Student: The site on ferrous iron transport protein A from Rhodococcus sp. D2-41 mixes greasy side chains with charges of both signs, across helices, strands and loops. How can a nanobody cover the greasy parts without leaving polar groups unpartnered?

Target: MNLPRRRGGTGLAAAQVGVLVRLGAVEVDGTERLRLAEFGLRPGAVVTVLSHTAGGGRLVGFGANRIVLDRRTAGRLTVEGVA

Starting nanobody: QVQLQESGGGLVQAGGSLRLSCAASGNPIRYLAVGWYRQAPGKERELVASISRGGSTNYADSVKGRFTISRDNAKNTVYLQMNSLKPEDTAVYYCAAVFGLGEDIEQIKEEDFAYWGQGTQVTVSS

Predicted complex (target, then binder):
């Protein structure tokens, strides 16, 4: 039974720069999930990857807010298209 | 939202020292990567020093060995200690910050910073 979490690499780390995506499952531990939620990064949030940082992280925008996520954390935020 | 306020600028003779402070309010600085930038008249703004949430530092070549960036999370403040000042260090110095989450977030580009202070003038006379 292989698991449905598919294809790994489909998280926010793989999202195209400039494309709106909707967060799905936030597959990080409870402490980091709470920190993400404090910034508004919860399932259902609509976000955009604005750029890749020099260290391989992602600058993520949602509304007027910006946060840099390292590559591992960005990869654990699942995404789906919004349109 | 995060508000940043720089302080500690002023007039100093070449060879002197100044300590700039960047006080943050609105959110704890422990969630922030912070950089100091400067802009001299007629020049583009340039990175001087940056510090990650985990304490990793980066410096412009022109200031290595003379400037030190540090953070004090308990005081919600980042400092820039500037020693051996030269007339070419004359500029408005700006503090910039962005939230970061994950392990140490390496080098942040100028366009990645979301919050900027109003600047503090440093003038080094010869």
């Amino acid at each position: 039974m292989n698991l449905p979490r598919r294809r790994g690499g489909t998280g926010l780390a793989a999202a195209q720069v400039g494309v709106l995506v909707r967060l799905g499952a936030v597959e990080v531990d409870g402490t980091e999930r709470l920190r993400l939620a404090e910034f508004g990064l919860r399932p259902g949030a609509v976000v955009t990857v604005l750029s890749h940082t020099a260290g391989g992280g992602r600058l993520v925008g949602f509304g007027a807010n910006r946060i840099v996520l390292d590559r591992r954390t960005a990869g654990r935020l699942t995404v789906e298209g919004v349109a | 939202q995060v508000q940043l306020q720089e302080s500690g600028g002023g007039l100093v003779q070449a060879g002197g020292s100044l300590r700039l402070s960047c006080a943050a309010s609105g959110n704890p600085i422990r969630y922030l990567a912070v950089g100091w930038y400067r802009q001299a008249p007629g020049k583009e703004r340039e990175l001087v020093a940056s510090i990650s949430r985990g304490g990793s530092t980066n410096y412009a070549d022109s200031v290595k060995g003379r400037f030190t960036i540090s953070r004090d999370n308990a005081k919600n403040t980042v400092y820039l200690q500037m020693n051996s000042l030269k007339p070419e260090d004359t500029a408005v110095y700006y503090c910039a910050a962005v939230f970061g989450l994950g392990e140490d977030i390496e080098q942040i580009k100028e366009e990645d910073f979301a919050y900027w202070g109003q600047g503090t003038q440093v003038t080094v006379s010869s």

Tutor: Mostly through its CDR3 loop, which lies along a target strand and reaches a neighbouring helix. Every structure and every change in binding here is computed, and none is confirmed by measurement. Numbering runs sequentially along each chain, without an antibody scheme. Each round edits the parent sequence, meaning the best nanobody so far.

Student: Does L101V, in CDR3, bind less or more avidly than the starting sequence?

Tutor: About equally avidly, by prediction, so the parent stays. Leucine rests on the target's helical R35 and L36, while the shorter valine touches L36, I67 and L69. Both make backbone hydrogen bonds with target V68 and D70. Binder D104 also comes near the like charge of D70, perhaps offsetting any benefit.

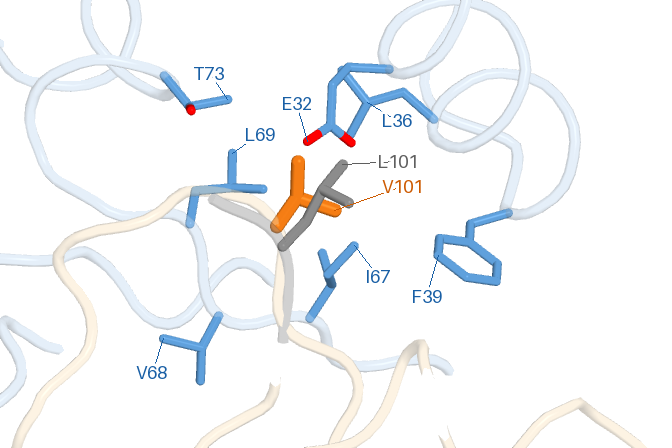
L101V amid target L36, I67 and L69, with the old side chain gray, the new one orange and target residues blue. Throughout, dashed lines are the polar contacts of just the one model drawn; the text follows the consensus of the predictions, so the two can differ.

Student: Do G100A and E103R together reduce binding?

Tutor: No, they are predicted to increase it, and both enter the parent sequence. Position 100 still only grazes target I67 and V68, and 103 keeps its backbone hydrogen bond to target D70. Alanine may steady the loop, and arginine may suit the acidic D70 better than glutamate does, but neither can take sole credit.

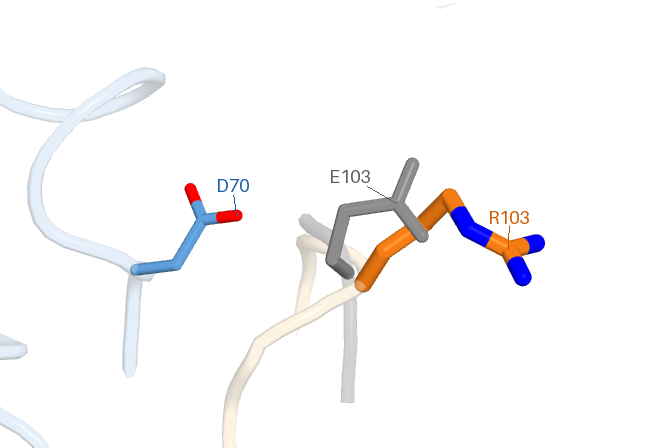
E103R beside target D70.

Student: Is L101N expected to enhance or reduce affinity?

Tutor: Neither, so it is not kept. Asparagine trades leucine's packing on target R35 and L36 for hydrogen bonds to E32 and T73 and packing on L69 and T73. Meanwhile binder R103 loses its bond to target D70, and binder I105 leaves L69 and D70. Gains and losses seem to cancel.

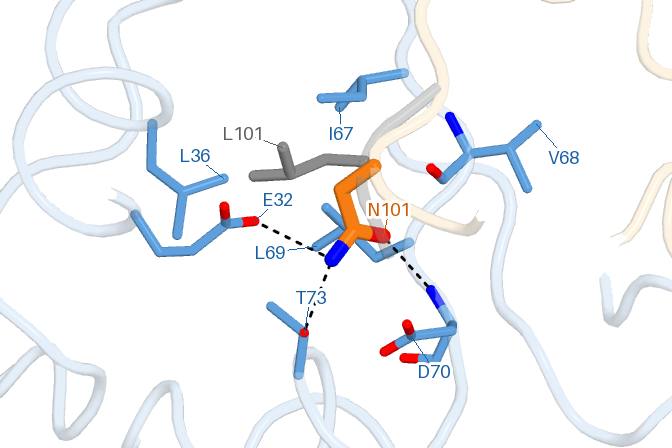
L101N with target E32, L69, D70 and T73.

Student: If we introduce V98N and D112Y, should the binder improve?

Tutor: No, expect a large decline, and the parent stands. Binder V98 lies against target R66 and V68, and binder D112 against target L59, but the variant cannot be placed reliably. A polar amide on a greasy patch or a bulky tyrosine could be responsible.

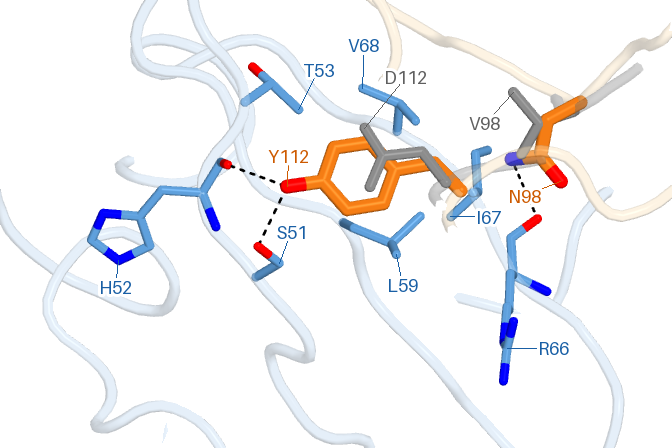
V98N and D112Y near target L59, R66 and V68.

Student: Comment on whether G102N with D104F favours binding.

Tutor: The pair disfavours it in the prediction and is dropped. Both original residues merely brush the target around D70; asparagine does little more, and phenylalanine finds no lasting partner. Binder L101 and R103 lose their backbone bonds to D70, and I105 its packing there, which suggests a shifted loop.

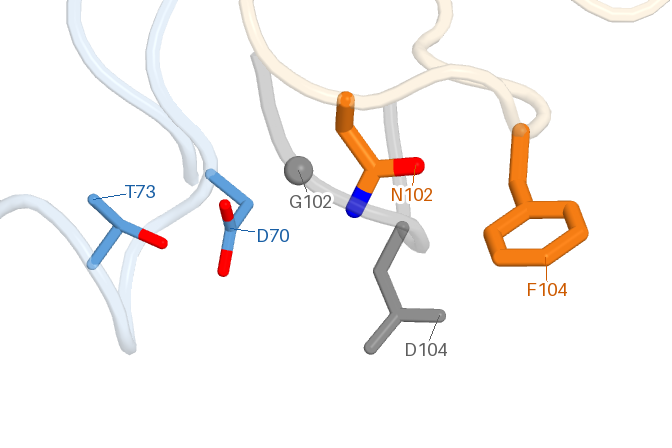
G102N and D104F near target D70 and T73.

Student: Is A100L with R103Y less or more avid than the parent?

Tutor: Less avid, as modelled, so neither stays. Leucine now presses on target V68, and tyrosine swaps the backbone bond to D70 for packing on V68 and D70 and a bond to the target's G57 backbone. Yet binder V98, L101 and I105 lose touch with target R66, R35 and V68 respectively. The added bulk may displace useful neighbours.

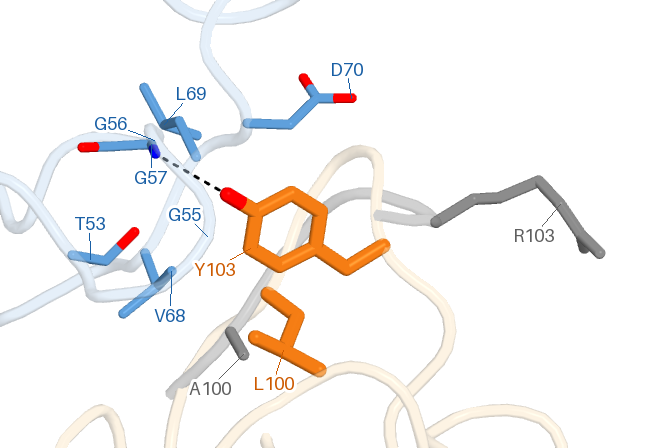
A100L and R103Y with target G57, V68 and D70.

Student: Does F99M reduce binding?

Tutor: No, predicted binding holds, and the parent is unchanged. Methionine covers target F39 and I67 as phenylalanine does, keeping the backbone bond with V68, so the ring appears dispensable. Binder D104 gains a backbone bond to target D70, while binder I108 leaves V68.

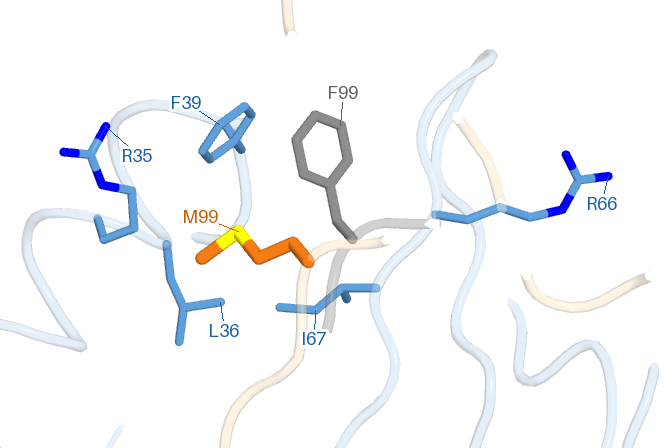
F99M against target F39 and I67.

Student: Are V98M and G102E expected to enhance or reduce affinity?

Tutor: To reduce it sharply, and both are discarded. The parent has V98 on target R66 and V68 and G102 skimming D70 and T73; the variant has no trustworthy bound structure. Glutamate beside D70 could be repelled, or methionine could fit poorly.

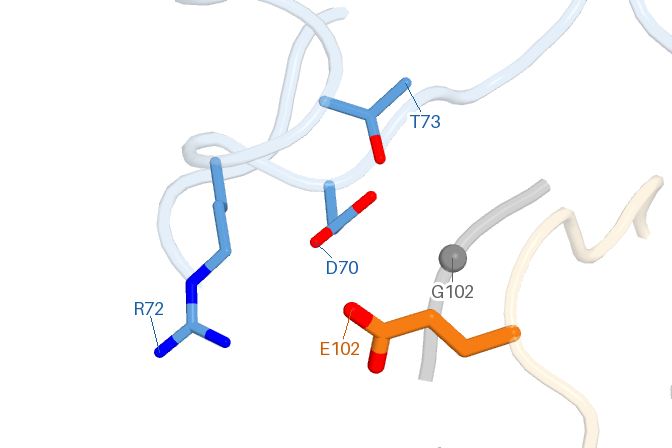
G102E near target D70, R72 and T73.

Student: Should R53K, in CDR2, improve the binder?

Tutor: No, expect no meaningful change, so arginine stays. It sits near the like charge of target R35, whereas lysine makes no consistent contact. Relieving that proximity apparently matters little.

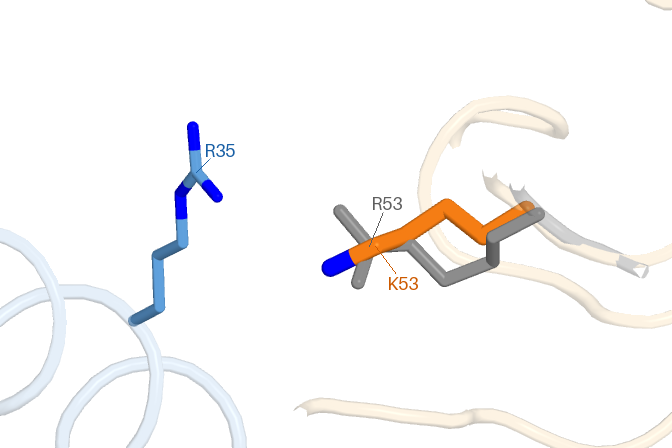
R53K near target R35.

Student: Does G102D alone favour or disfavour binding?

Tutor: It is computed to disfavour it and is left behind. Aspartate gives up glycine's light touch on target D70 and T73. Binder L101 and R103 again lose their backbone bonds to D70, and L101 leaves target R35. Since neutral asparagine accompanies the same broken bonds, the turn may need glycine's flexibility, whatever charge adds.

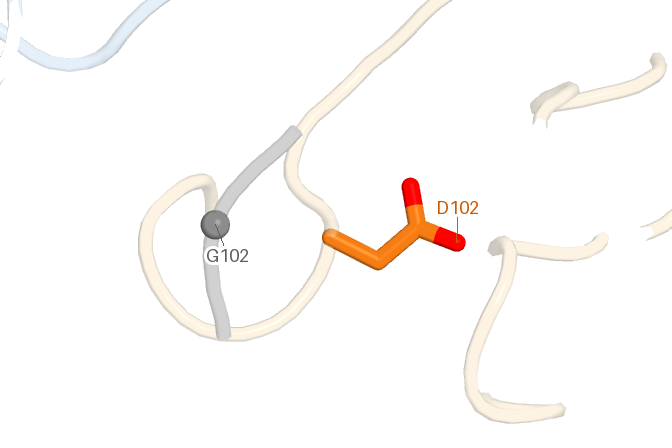
G102D, with the old binder laid onto the new pose and no target residue close enough to draw.

Student: Does F99K bind less or more avidly than the parent?

Tutor: More avidly, the prediction says, and it joins the parent sequence. Lysine keeps the packing on target F39 and I67 and the backbone bond with V68; its hydrocarbon stem can substitute for a ring while its charged tip may reach water. Binder R53 also no longer sits by target R35, but the contacts don't really explain the gain.

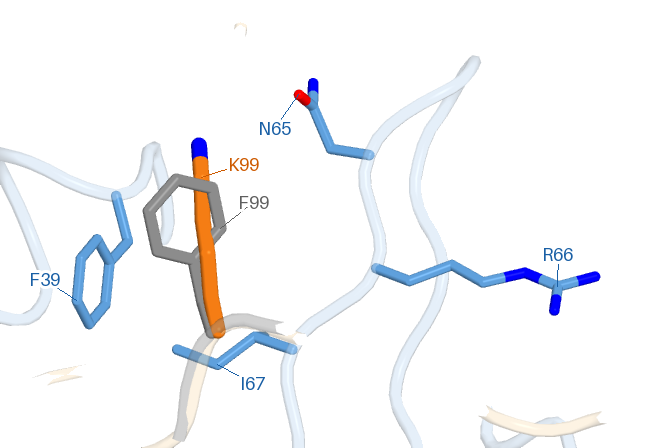
F99K alongside target F39 and I67.

Student: Does D112P reduce binding?

Tutor: Yes, in the model it does, so aspartate remains. Both residues rest on target L59, and binder L101 gains contact with target F39, but a backbone hydrogen bond between binder E111 and target R66 disappears. Proline's rigid ring may distort this stretch.

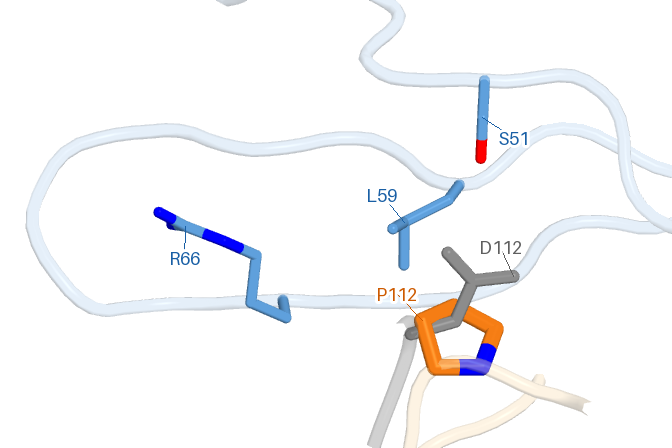
D112P with target S51, L59 and R66.

Student: Is V98I with G102S expected to be enhancing or reducing?

Tutor: Strongly reducing, and the pair is rejected. Isoleucine adds target L59 to R66 and V68, serine settles against D70, and binder L101 picks up target L69 and T73. However, the backbone bonds from L101 and R103 to D70 break, binder I108 leaves V68, and binder R53 returns beside target R35. The broken bonds echo earlier replacements of G102, making serine the likelier cause.

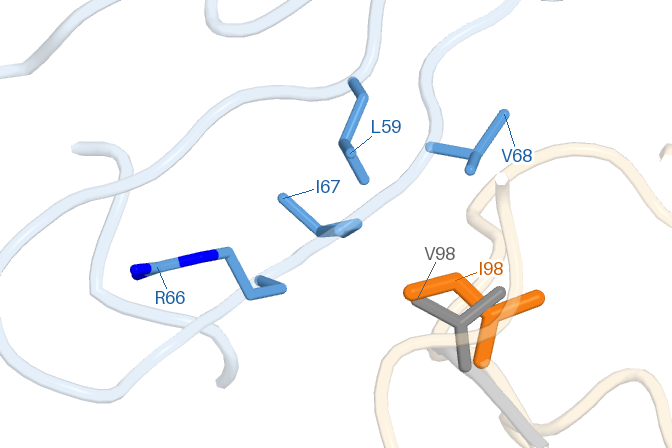
V98I against target L59, R66 and V68.

Student: If we introduce L101V into the present parent, should it improve?

Tutor: Yes, improvement is expected, and valine is carried forward. It keeps leucine's contacts with target R35 and L36 and both backbone bonds, and adds E32, F39 and L69. Binder Y31, in CDR1, gains a hydrogen bond to R35. This edit is neutral in the starting sequence, so A100, R103 or K99 presumably changes how valine seats.

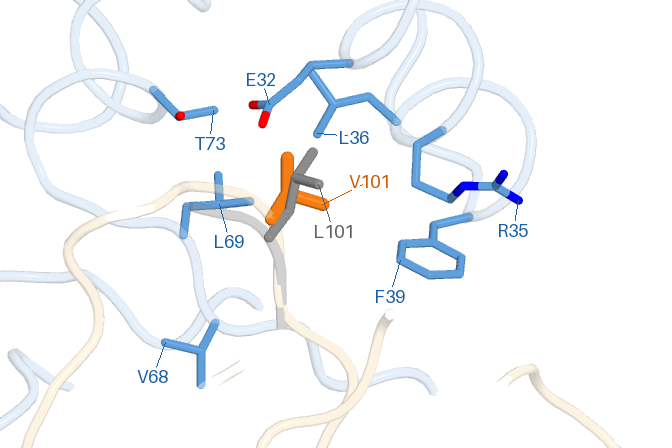
L101V among target E32, R35, L36, F39 and L69.

Student: Comment on whether I105T favours or disfavours binding.

Tutor: It is predicted to do neither, and isoleucine stays. The smaller, more polar threonine keeps target V68 and D70 but loses L69, while binder Q107 gains contact with target A54. This position seems to have some latitude.

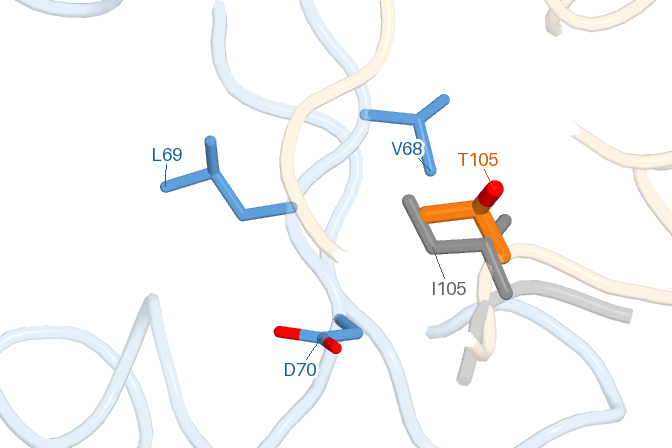
I105T with target V68, L69 and D70.

Student: Is V101F less or more avid than the parent?

Tutor: Less avid by computation, so valine is retained. Phenylalanine keeps both backbone bonds and touches the same target residues, except that T73 replaces L69. Its ring may be too large to nestle between helix and strand.

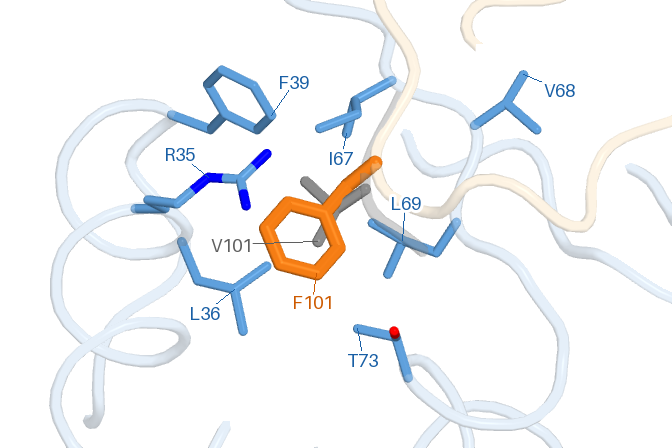
V101F with target L36, F39, L69 and T73.

Student: Do V98I and A114P together reduce binding?

Tutor: No, they increase predicted binding, and both pass into the parent sequence. Isoleucine lies on target R66 and V68 as valine does, proline takes over alanine's contact with R66, and binder V101 gains target T73. Fuller packing or a stiffer loop base could help; the two edits cannot be separated.

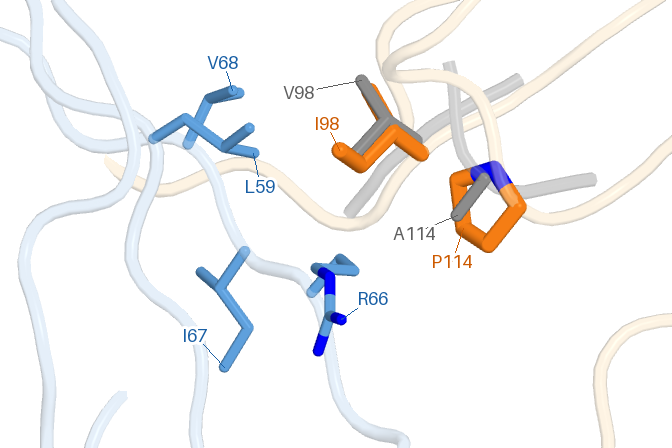
V98I and A114P near target R66 and V68.

Student: Is I98E expected to enhance or reduce affinity?

Tutor: To reduce it greatly, so isoleucine stays. Its packing on target R66 and V68 gives way to no credible bound arrangement. Although R66 is positive, this spot probably offers the arginine's hydrocarbon stem and a valine, poor surroundings for a carboxylate.

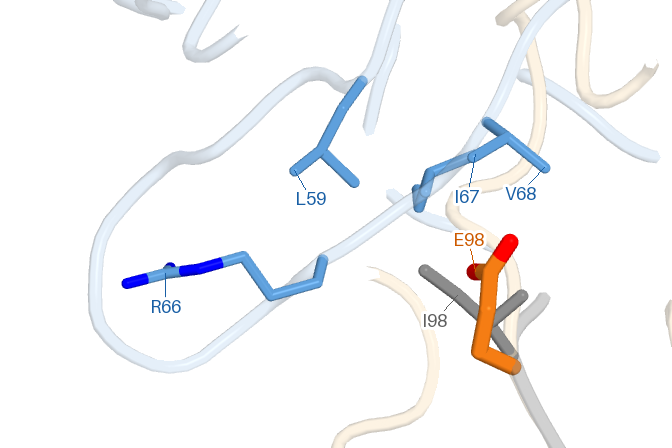
I98E, laid onto the earlier design's pose, near target L59, R66 and V68.

Student: Which design comes out best overall?

Tutor: The one carrying V98I, F99K, G100A, L101V, E103R and A114P. It is predicted to bind far better than the start, with a confidently modelled interface in which binder R53 forms a salt bridge with target E32.

Final nanobody: QVQLQESGGGLVQAGGSLRLSCAASGNPIRYLAVGWYRQAPGKERELVASISRGGSTNYADSVKGRFTISRDNAKNTVYLQMNSLKPEDTAVYYCAAIKAVGRDIEQIKEEDFPYWGQGTQVTVSS

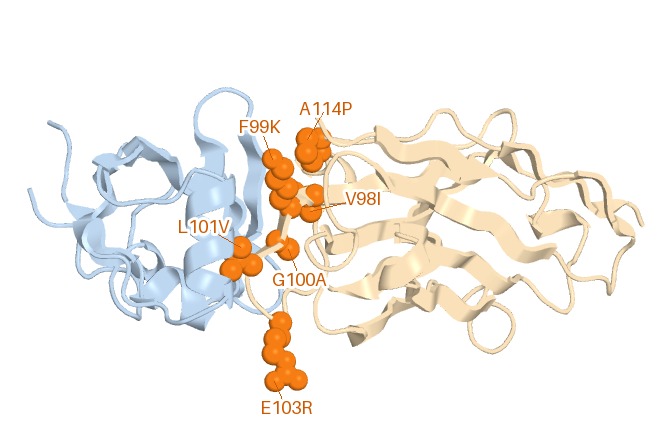
The whole final complex, with the target pale blue, the binder pale orange and side chains that differ from the start as orange spheres.

Student: What does this target want from a binder?

Tutor: The predictions favour a CDR3 whose backbone bonds to target V68 and D70 through positions 99, 101 and 103, with glycine at 102 to preserve the turn. They favour valine or isoleucine at 98 over target R66 and V68, a long side chain at 99 across F39 and I67, with lysine doing best, and compact valine at 101 by L36 and L69. Alanine 100 with arginine 103, and proline 114 with isoleucine 98, are supported only as pairs. Position 105 accepts isoleucine or threonine, and aspartate is retained at 112 against target L59. They argue against glutamate at 98, phenylalanine at 101, proline at 112, added bulk at 100 and 103 together, and replacing G102.